# Nanobody mutations at a helical site on a DUF86 protein

A phenylalanine, set on a helix between an arginine and a glutamate, marked the site addressed on the target, a DUF86 domain-containing protein from Lentisphaerota. The binder was a 113-residue nanobody. Structures and effects on binding were all computed, and none was measured.

Target sequence: MNRDLDRIDHMLLSIEKILTITAVPYDEFMKSFEKQDAASLNFAILGEAAGRLSDEFRAGHPEIPWSSMIGMRNVLIHDYIKTDYRFIWEAAKKNLPSLKTELLKIRKSLS

Starting nanobody: QVQLQESGGGLVQPGGSLRLSCAASGTIDPDSLLGWYRQAPGKERELVASISTWFGPYYAESVEGRFTISRDNVKNTLYLQMNSLKPEDTAMYYCRDHFRMSWGQGTQVTVSS

Modelled complex:
Amino acid sequence: MNRDLDRIDHMLLSIEKILTITAVPYDEFMKSFEKQDAASLNFAILGEAAGRLSDEFRAGHPEIPWSSMIGMRNVLIHDYIKTDYRFIWEAAKKNLPSLKTELLKIRKSLS
Amino acid sequence: QVQLQESGGGLVQPGGSLRLSCAASGTIDPDSLLGWYRQAPGKERELVASISTWFGPYYAESVEGRFTISRDNVKNTLYLQMNSLKPEDTAMYYCRDHFRMSWGQGTQVTVSS
Repeated sequence: MNRDLDRIDHMLLSIEKILTITAVPYDEFMKSFEKQDAASLNFAILGEAAGRLSDEFRAGHPEIPWSSMIGMRNVLIHDYIKTDYRFIWEAAKKNLPSLKTELLKIRKSLS
Repeated sequence: QVQLQESGGGLVQPGGSLRLSCAASGTIDPDSLLGWYRQAPGKERELVASISTWFGPYYAESVEGRFTISRDNVKNTLYLQMNSLKPEDTAMYYCRDHFRMSWGQGTQVTVSS
């Protein structure tokens, strides 16, 4: 089994979940602890999968912001820092569509 | 391990300006999510601003329009330009490299007349 392909598939699934969760008005997201928690979990899963890819794989795909995704996962697992859900929302709306597009290209190249 | 050191804090009057610096002992990943946090006595540490190539600059609502985050990859330094300072901005300010999970020791900013 190609572990890199498996990691890319996990990332794509998490992105789809976040995009679905955030397909509501901003005010609805900000009032819903359930959507906030679900989006945060899936951002953490996204960053975890990115972190499990090999250094060589990540170096081969510099168009992907690997360190930012891993950093997002690290932000979300710290107990002493209040999660900023406006930041979560903005990352989802502004950044995930293009990331999905780039990951789909990478996935196609692996299959 | 990258070590982080904040500087540039101090005592300033309301309406004044300060520029905080966060120097790194080694190369910071260009895509790292970097941030400035602050903690006032008796309060939780809170995000002030963050920056990465992917997320761009982000600011907490309380500082938007007054603070500017920037980085200099050649000097491995993160900056926070703080303008129009208010007493509510009084806190210990920390920088963080979220990829390496590094914190600095903090620099005190005190805004009072």

Numbering ran sequentially along each chain, without an antibody scheme. The nanobody's CDR1 loop lay against target Pro65, Ser67 and Ser68, CDR2 reached from there to target Phe87 and Asn95, and CDR3 covered the helical stretch around target Asn74. Each candidate carried mutations in the nanobody and was compared with the reference, the best design up to that point.

## p.Asp31Arg

The mutation p.Asp31Arg in CDR1 brought a large predicted loss. Asp31 had rested on target Pro65 and hydrogen-bonded through its backbone to target Ser68. With arginine, the complex could not be modelled reliably, suggesting that this spot did not accommodate a long, positive side chain.

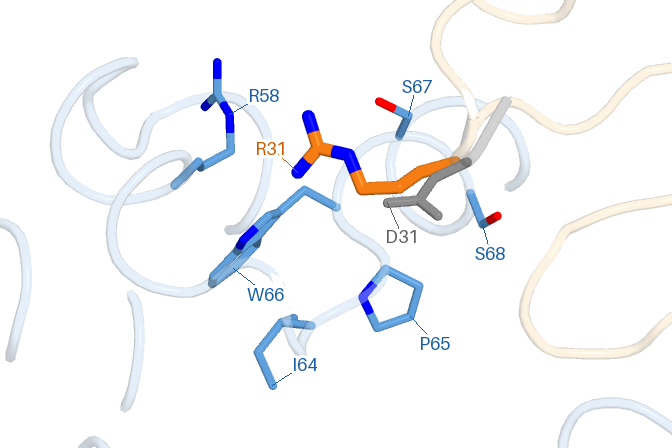
The mutation p.Asp31Arg is overlaid on the reference pose near target Pro65, Ser67 and Ser68, with the old side chain gray, the new one orange and target residues blue. The close-ups each come from a single predicted structure, whose polar contacts are dashed; only those that persist from model to model count as bonds in the text.

## p.His98Asn

In CDR3, p.His98Asn gave a predicted gain and became the reference. Like histidine, asparagine touched target Gly71 and Val75 and bonded through its backbone to target Asn74. Binder Phe99 added a backbone hydrogen bond to Asn74, and framework residues Glu44 and Arg45 reached target Lys82. The smaller side chain may have let the loop settle more closely.

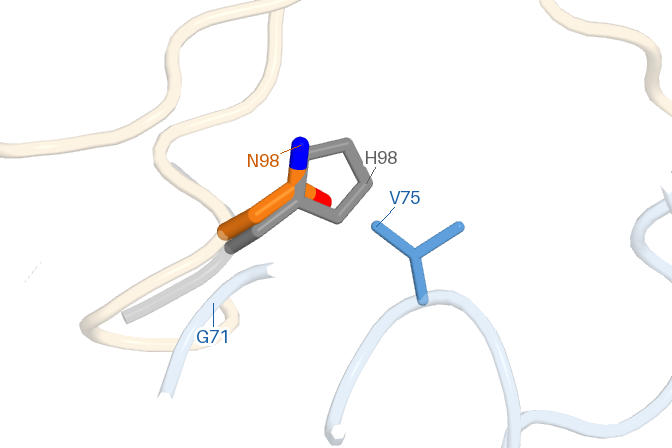
The site of p.His98Asn is shown with target Gly71 and Val75.

## p.Phe55Leu and p.Tyr58His

Together, p.Phe55Leu and p.Tyr58His in CDR2 produced a predicted gain, and both were carried forward. Leu55 kept target Phe87 and Ala91, gave up Ser68 and Met72, and reached Asn95. His58 covered less surface than tyrosine but still bonded to target Asp84 and lay against Phe87. Binder Asp31 formed new side-chain hydrogen bonds to target Trp66 and Ser67, although a few contacts elsewhere lapsed. Neither mutation could be credited separately.

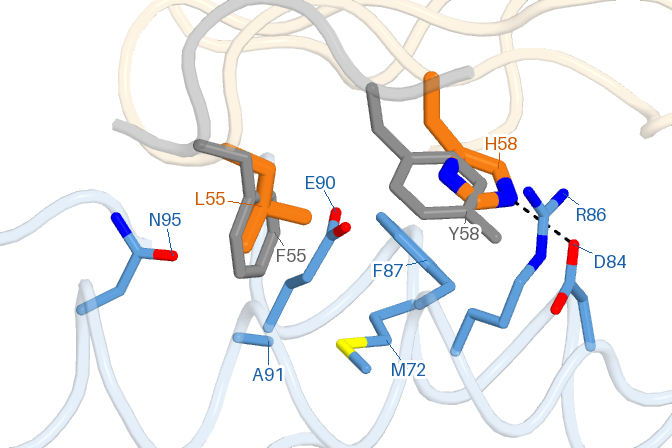
The mutations p.Phe55Leu and p.Tyr58His appear beside target Asp84, Phe87, Ala91 and Asn95.

## p.Leu55Ser

A large predicted loss followed p.Leu55Ser. Serine still touched target Phe87 but fell short of Ala91 and Asn95, and the new bonds of binder Asp31 disappeared. This largely nonpolar patch apparently needed the hydrophobic bulk that leucine or phenylalanine supplied.

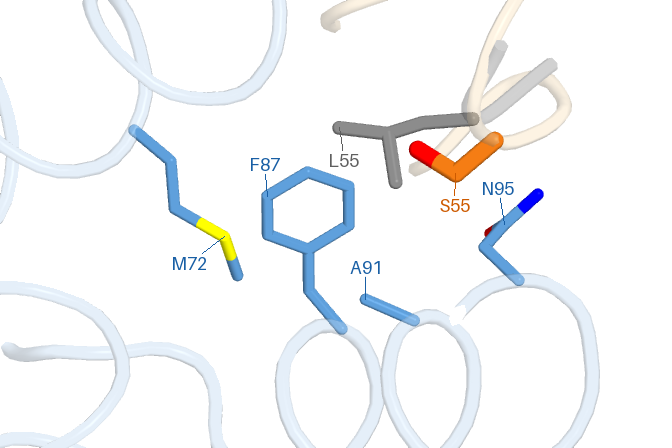
Target Phe87, Ala91 and Asn95 are drawn around p.Leu55Ser.

## p.Trp54Leu

The CDR2 mutation p.Trp54Leu caused a large predicted loss. Tryptophan had spanned target Pro65, Ser68, Met69, Asn95, Leu96 and Leu99. Leucine kept the backbone hydrogen bond to Asn95 but missed Met69, Leu96 and Leu99, the hydrophobic residues that the broad indole ring had covered.

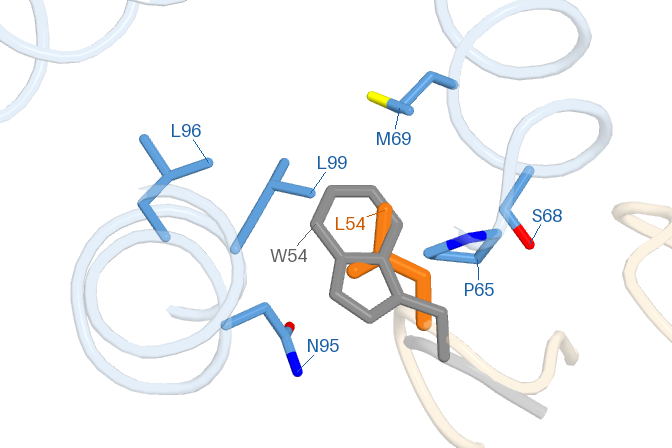
The mutation p.Trp54Leu is shown with target Pro65, Met69, Leu96 and Leu99.

## p.Trp54Val

For p.Trp54Val, the predicted loss was also large. Valine retained only the contact with target Pro65 and the backbone bond to target Asn95. As with leucine, binder Asp31 lost its side-chain bonds to target Trp66 and Ser67. Hydrophobic character without sufficient reach seemed inadequate here.

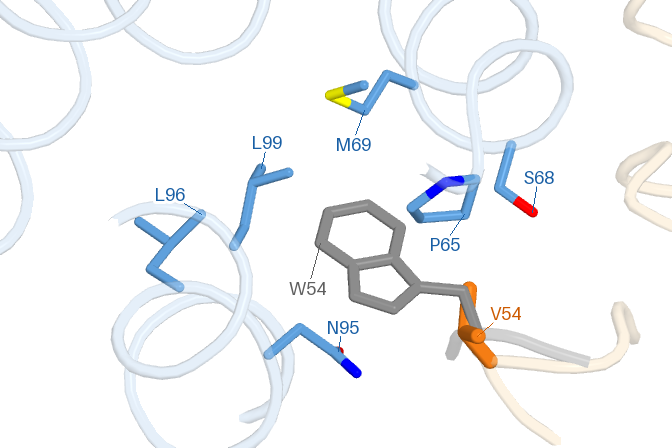
Target Pro65, Met69, Asn95 and Leu99 surround p.Trp54Val.

## p.Asn98Tyr

Introducing p.Asn98Tyr led to a large predicted loss. Tyrosine met the same target residues, Gly71, Asn74 and Val75, so its own contacts did not explain the result. Binder Leu33, however, left target Met72. Because asparagine had also outperformed histidine, a ring may have been too bulky against this helix.

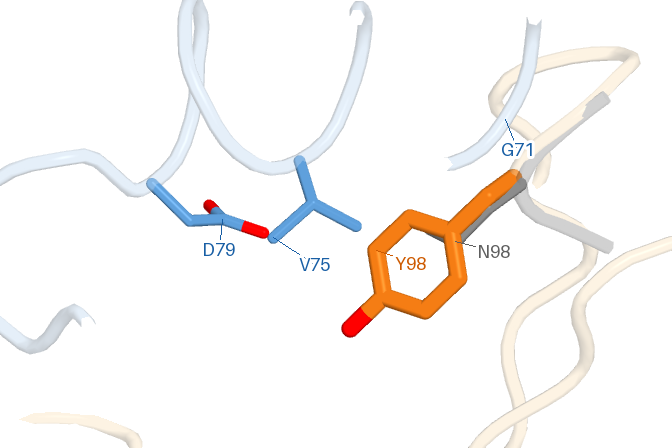
The mutation p.Asn98Tyr is drawn with target Gly71, Val75 and Asp79.

## p.Asp29Pro and p.Met101Glu

The pairing of p.Asp29Pro in CDR1 and p.Met101Glu in CDR3 left predicted binding essentially unchanged and was not kept. Proline only grazed target Ser67, to which aspartate had hydrogen-bonded. Glu101 stayed on target Asn74 but lost methionine's contact with His78. The missing contacts were probably peripheral.

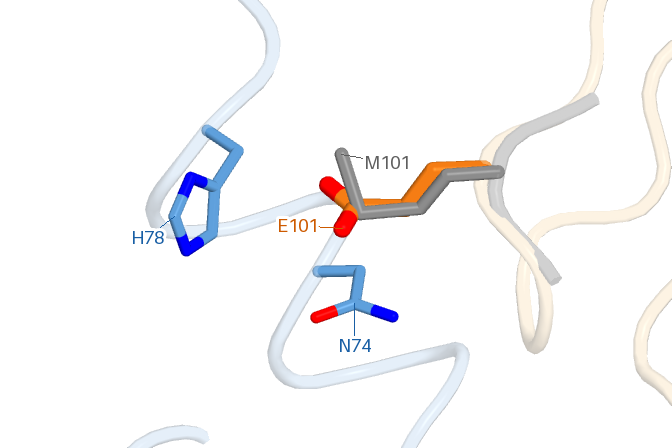
The mutation p.Met101Glu appears beside target Asn74 and His78.

## p.Asp31Tyr and p.Trp54Asn

Combining p.Asp31Tyr with p.Trp54Asn resulted in a large predicted loss. No dependable binding pose emerged. The candidate had given up both the aspartate that bonded along target Trp66 to Ser68 and the ring that covered target Met69, Leu96 and Leu99. Either change might have sufficed.

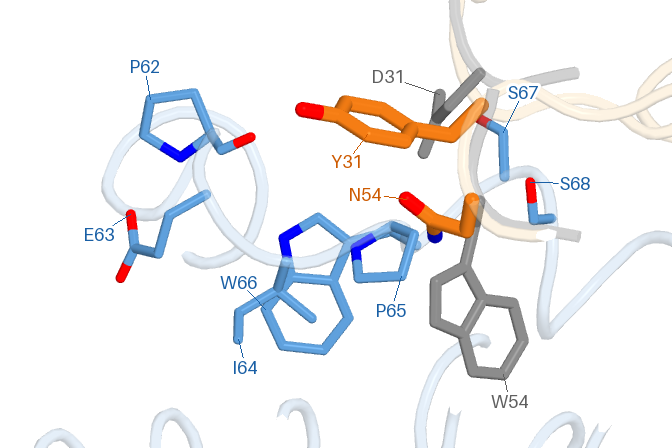
The mutations p.Asp31Tyr and p.Trp54Asn are superimposed on the reference pose near target Pro62 through Ser68.

## p.Pro30Lys

With p.Pro30Lys in CDR1 came a predicted gain, and this candidate became the reference. Proline had made no lasting contact, whereas lysine hydrogen-bonded to the backbone of target Pro62. The backbones of binder Asp31 and Ser32 now bonded to target Ser67, replacing the side-chain bonds of Asp31. Both lysine's reach and release from proline's rigidity could have contributed.

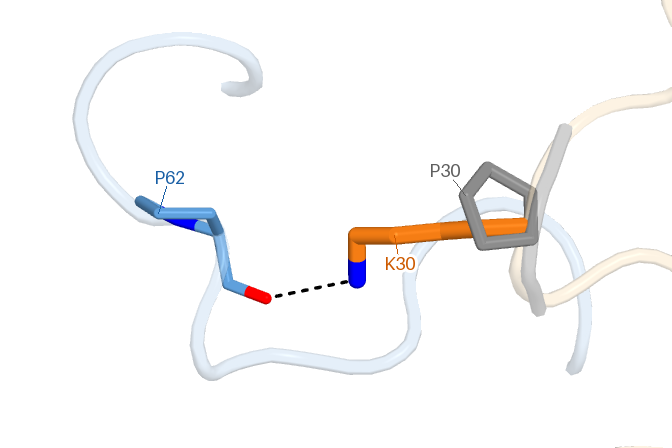
The mutation p.Pro30Lys is shown with target Pro62.

## p.Ser52Asp

The candidate bearing p.Ser52Asp in CDR2 showed a predicted loss. Aspartate preserved serine's hydrogen bond to target Ser68, but binder Asp31 lost backbone bonds to the target's Ser67 and Ser68 side chains, and binder Leu33 left target Met72. The added size or charge may have disturbed neighbouring CDR1.

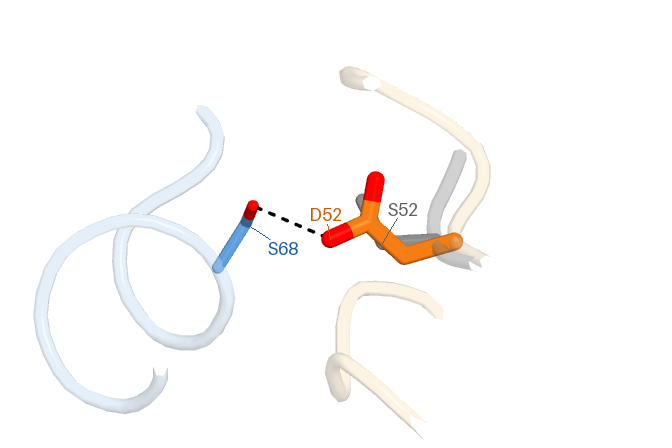
Target Ser68 is drawn next to p.Ser52Asp.

## p.Asp31Leu and p.Asn98Ser

A candidate with p.Asp31Leu and p.Asn98Ser suffered a large predicted loss. Leu31 kept target Pro65 and Ser68 but lost the bond to Ser67, while Ser98 no longer reached target Val75. The bonds from binder Lys30 to target Pro62 and from binder Phe99 to target Asn74 also vanished. Both loops were affected, so the cause could not be assigned to one mutation.

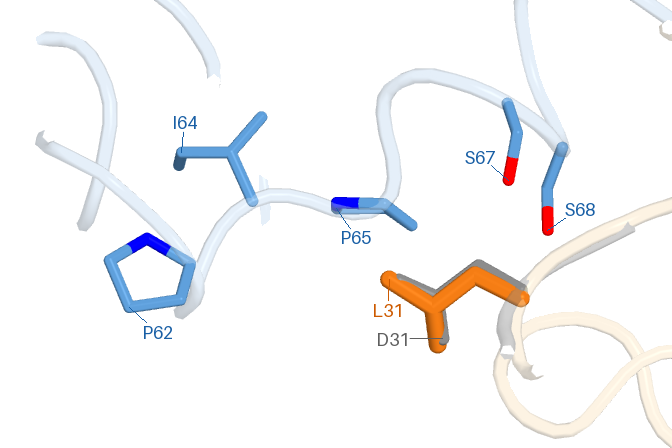
The mutation p.Asp31Leu appears with target Pro65, Ser67 and Ser68.

## p.Phe99Leu

No appreciable predicted change accompanied p.Phe99Leu in CDR3, and the reference stood. Leucine reproduced phenylalanine's contacts with target Ser67 and Ile70 and its backbone bond to Asn74, although CDR1 lost backbone bonds to Ser67. An aromatic ring appeared unnecessary here.

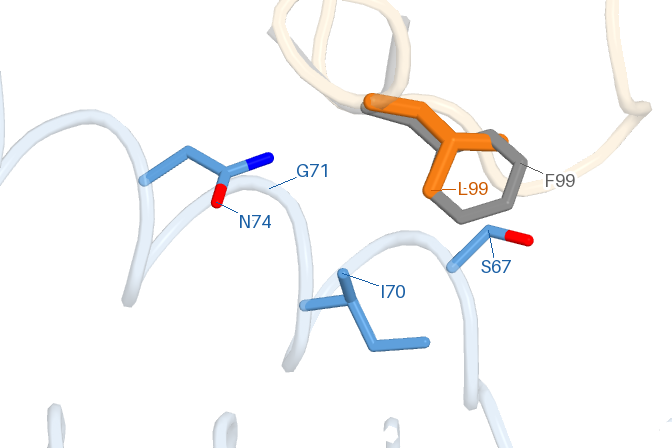
Target Ser67, Ile70 and Asn74 frame p.Phe99Leu.

## p.Leu33Tyr and p.Arg96His

Joint introduction of p.Leu33Tyr in CDR1 and p.Arg96His in CDR3 gave a large predicted loss. Tyr33 extended beyond leucine's partner, target Met72, to Gly71 and Val75, while His96 forfeited arginine's salt bridge with target Asp79. Binder Lys30, Ser52 and His58 lost hydrogen bonds. The larger ring may have displaced its neighbours, but its effect was not isolated.

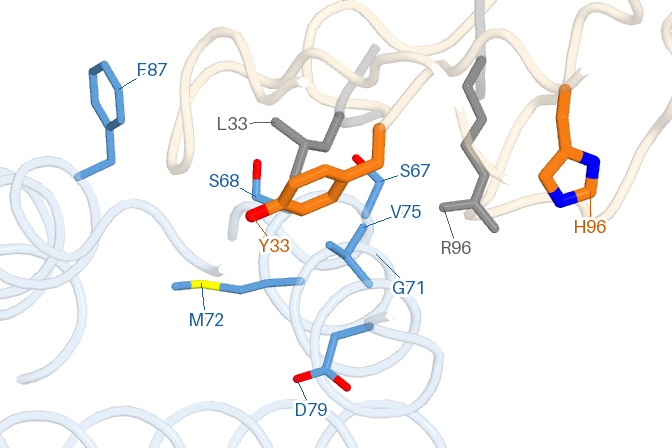
The mutations p.Leu33Tyr and p.Arg96His are shown with target Gly71, Met72, Val75 and Asp79.

## p.Asp29Leu and p.Leu33Val

The predicted loss from p.Asp29Leu with p.Leu33Val was large. Asp29 had bonded to target Ser67 and Leu33 had rested on target Met72, but this candidate's placement was too uncertain to assign contacts. The earlier tolerance of proline at position 29 pointed tentatively to the shortened side chain at position 33.

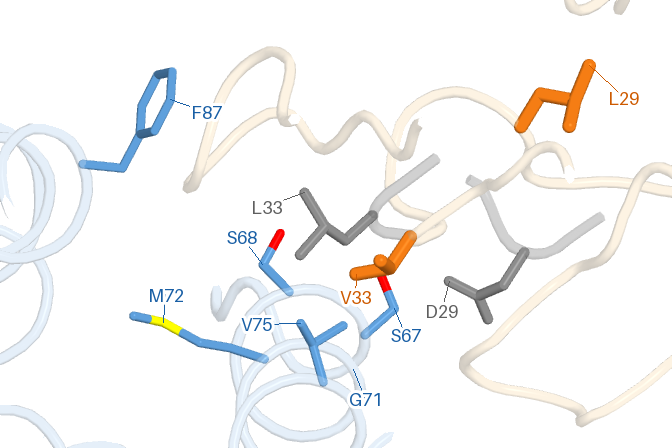
Target Ser67, Met72 and Phe87 are drawn near p.Asp29Leu and p.Leu33Val.

## p.Asp29Tyr and p.Asp31Glu

Replacing two CDR1 aspartates through p.Asp29Tyr and p.Asp31Glu incurred a large predicted loss. No reliable pose remained in place of their contacts with target Pro65, Ser67 and Ser68. Glutamate preserved the charge at position 31, hinting that length mattered too, though the tyrosine could equally have been responsible.

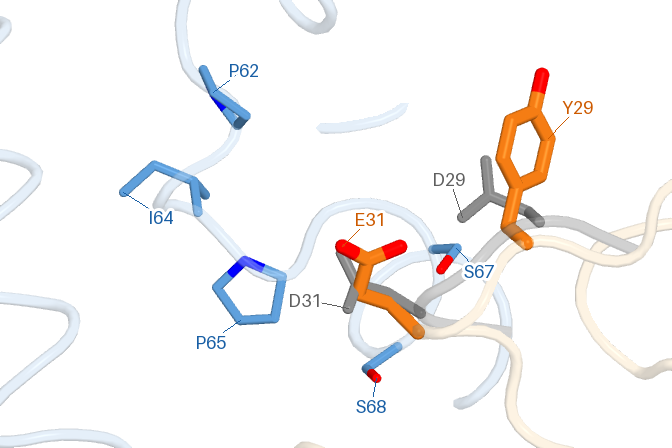
The mutations p.Asp29Tyr and p.Asp31Glu appear beside target Pro65, Ser67 and Ser68.

## p.Leu33Thr

On its own, p.Leu33Thr produced a large predicted loss. Threonine touched target Gly71 instead of Met72, and the nanobody shifted. Binder Trp54 and Leu55 moved onto Met72, while binder Lys30, Tyr37 and Ser52 lost their partners. Leucine's size and shape probably helped to seat the nanobody, consistent with the tyrosine and valine candidates.

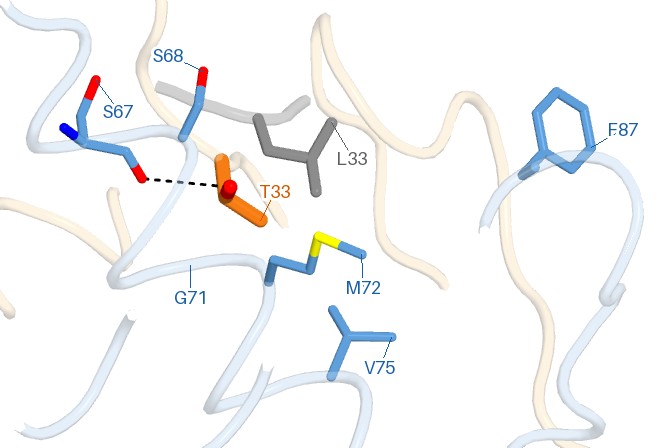
The mutation p.Leu33Thr is shown with target Gly71, Met72 and Val75.

## p.Trp54His and p.Phe99Thr

The combination of p.Trp54His and p.Phe99Thr yielded a predicted loss. His54 kept only target Pro65 and the backbone bond to Asn95. Thr99 retained phenylalanine's partners and added a hydrogen bond to the backbone of target Ser67, where binder Asp31 also regained side-chain bonds. These additions may explain why the loss was milder than for other Trp54 replacements.

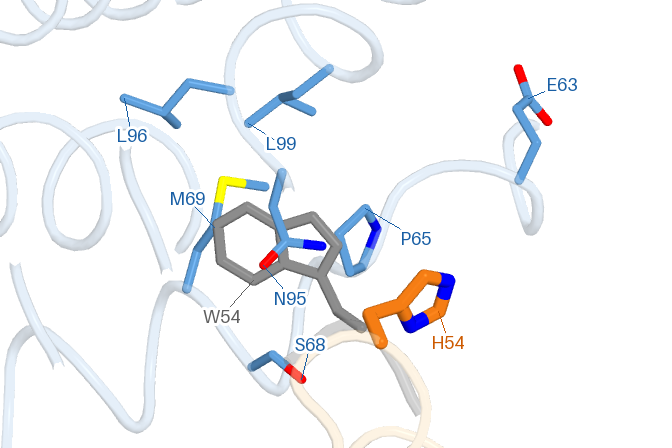
Target Pro65, Met69, Asn95 and Leu99 are drawn around p.Trp54His.

## p.Ser32Asp and p.Arg96Val

Predicted binding held about level with p.Ser32Asp in CDR1 and p.Arg96Val in CDR3, and neither was adopted. Asp32 added a side-chain hydrogen bond to target Ser67, while Val96 lost the salt bridge to target Asp79, and binder Asp29 and Lys30 lost their contacts. Either the salt bridge contributed little or the new bond offset the losses.

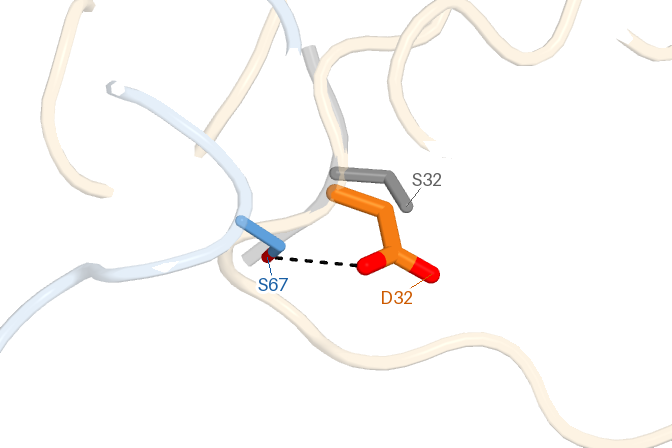
The mutation p.Ser32Asp is shown next to target Ser67.

## The resulting design and what the target favored

The best design carried p.Pro30Lys, p.Phe55Leu, p.Tyr58His and p.His98Asn. It showed a large predicted gain over the starting nanobody, and its interface was modelled with confidence.

Final nanobody: QVQLQESGGGLVQPGGSLRLSCAASGTIDKDSLLGWYRQAPGKERELVASISTWLGPHYAESVEGRFTISRDNVKNTLYLQMNSLKPEDTAMYYCRDNFRMSWGQGTQVTVSS

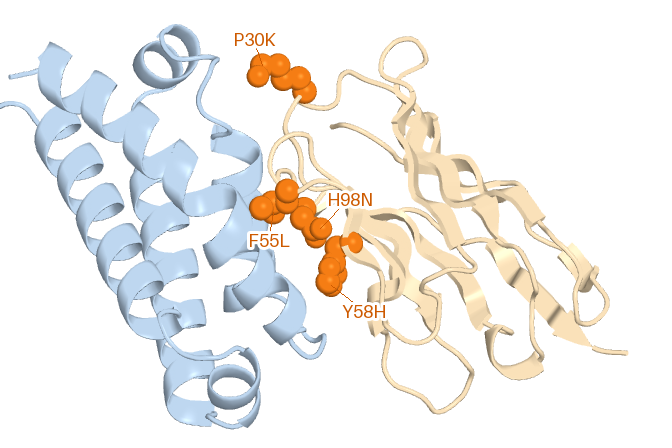
The whole final complex is shown with the target pale blue, the binder pale orange and the side chains that differ from the start as orange spheres.

The predictions favored hydrophobic side chains of closely matched size at the core of the interface. Binder position 54 needed tryptophan's broad ring to reach target Met69, Leu96 and Leu99. Position 55 suited leucine against target Phe87 and Ala91, and position 33 suited leucine against target Met72.

Around this core, the predictions favored compact polar residues: binder Asp31 and Ser52 beside target Ser68, and binder Asn98 against target Gly71 and Val75. Binder Lys30 usefully reached the backbone of target Pro62, and binder His58, introduced only alongside Leu55, bonded to target Asp84 and Glu90. Binder position 99 accepted leucine, while positions 29, 32, 96 and 101 each tolerated a change within a pair.

The changes to avoid, according to the predictions, were shrinking binder Trp54, placing small polar residues at 33 or 55, enlarging Asp31, putting aspartate at 52 and putting a bulky ring at 98.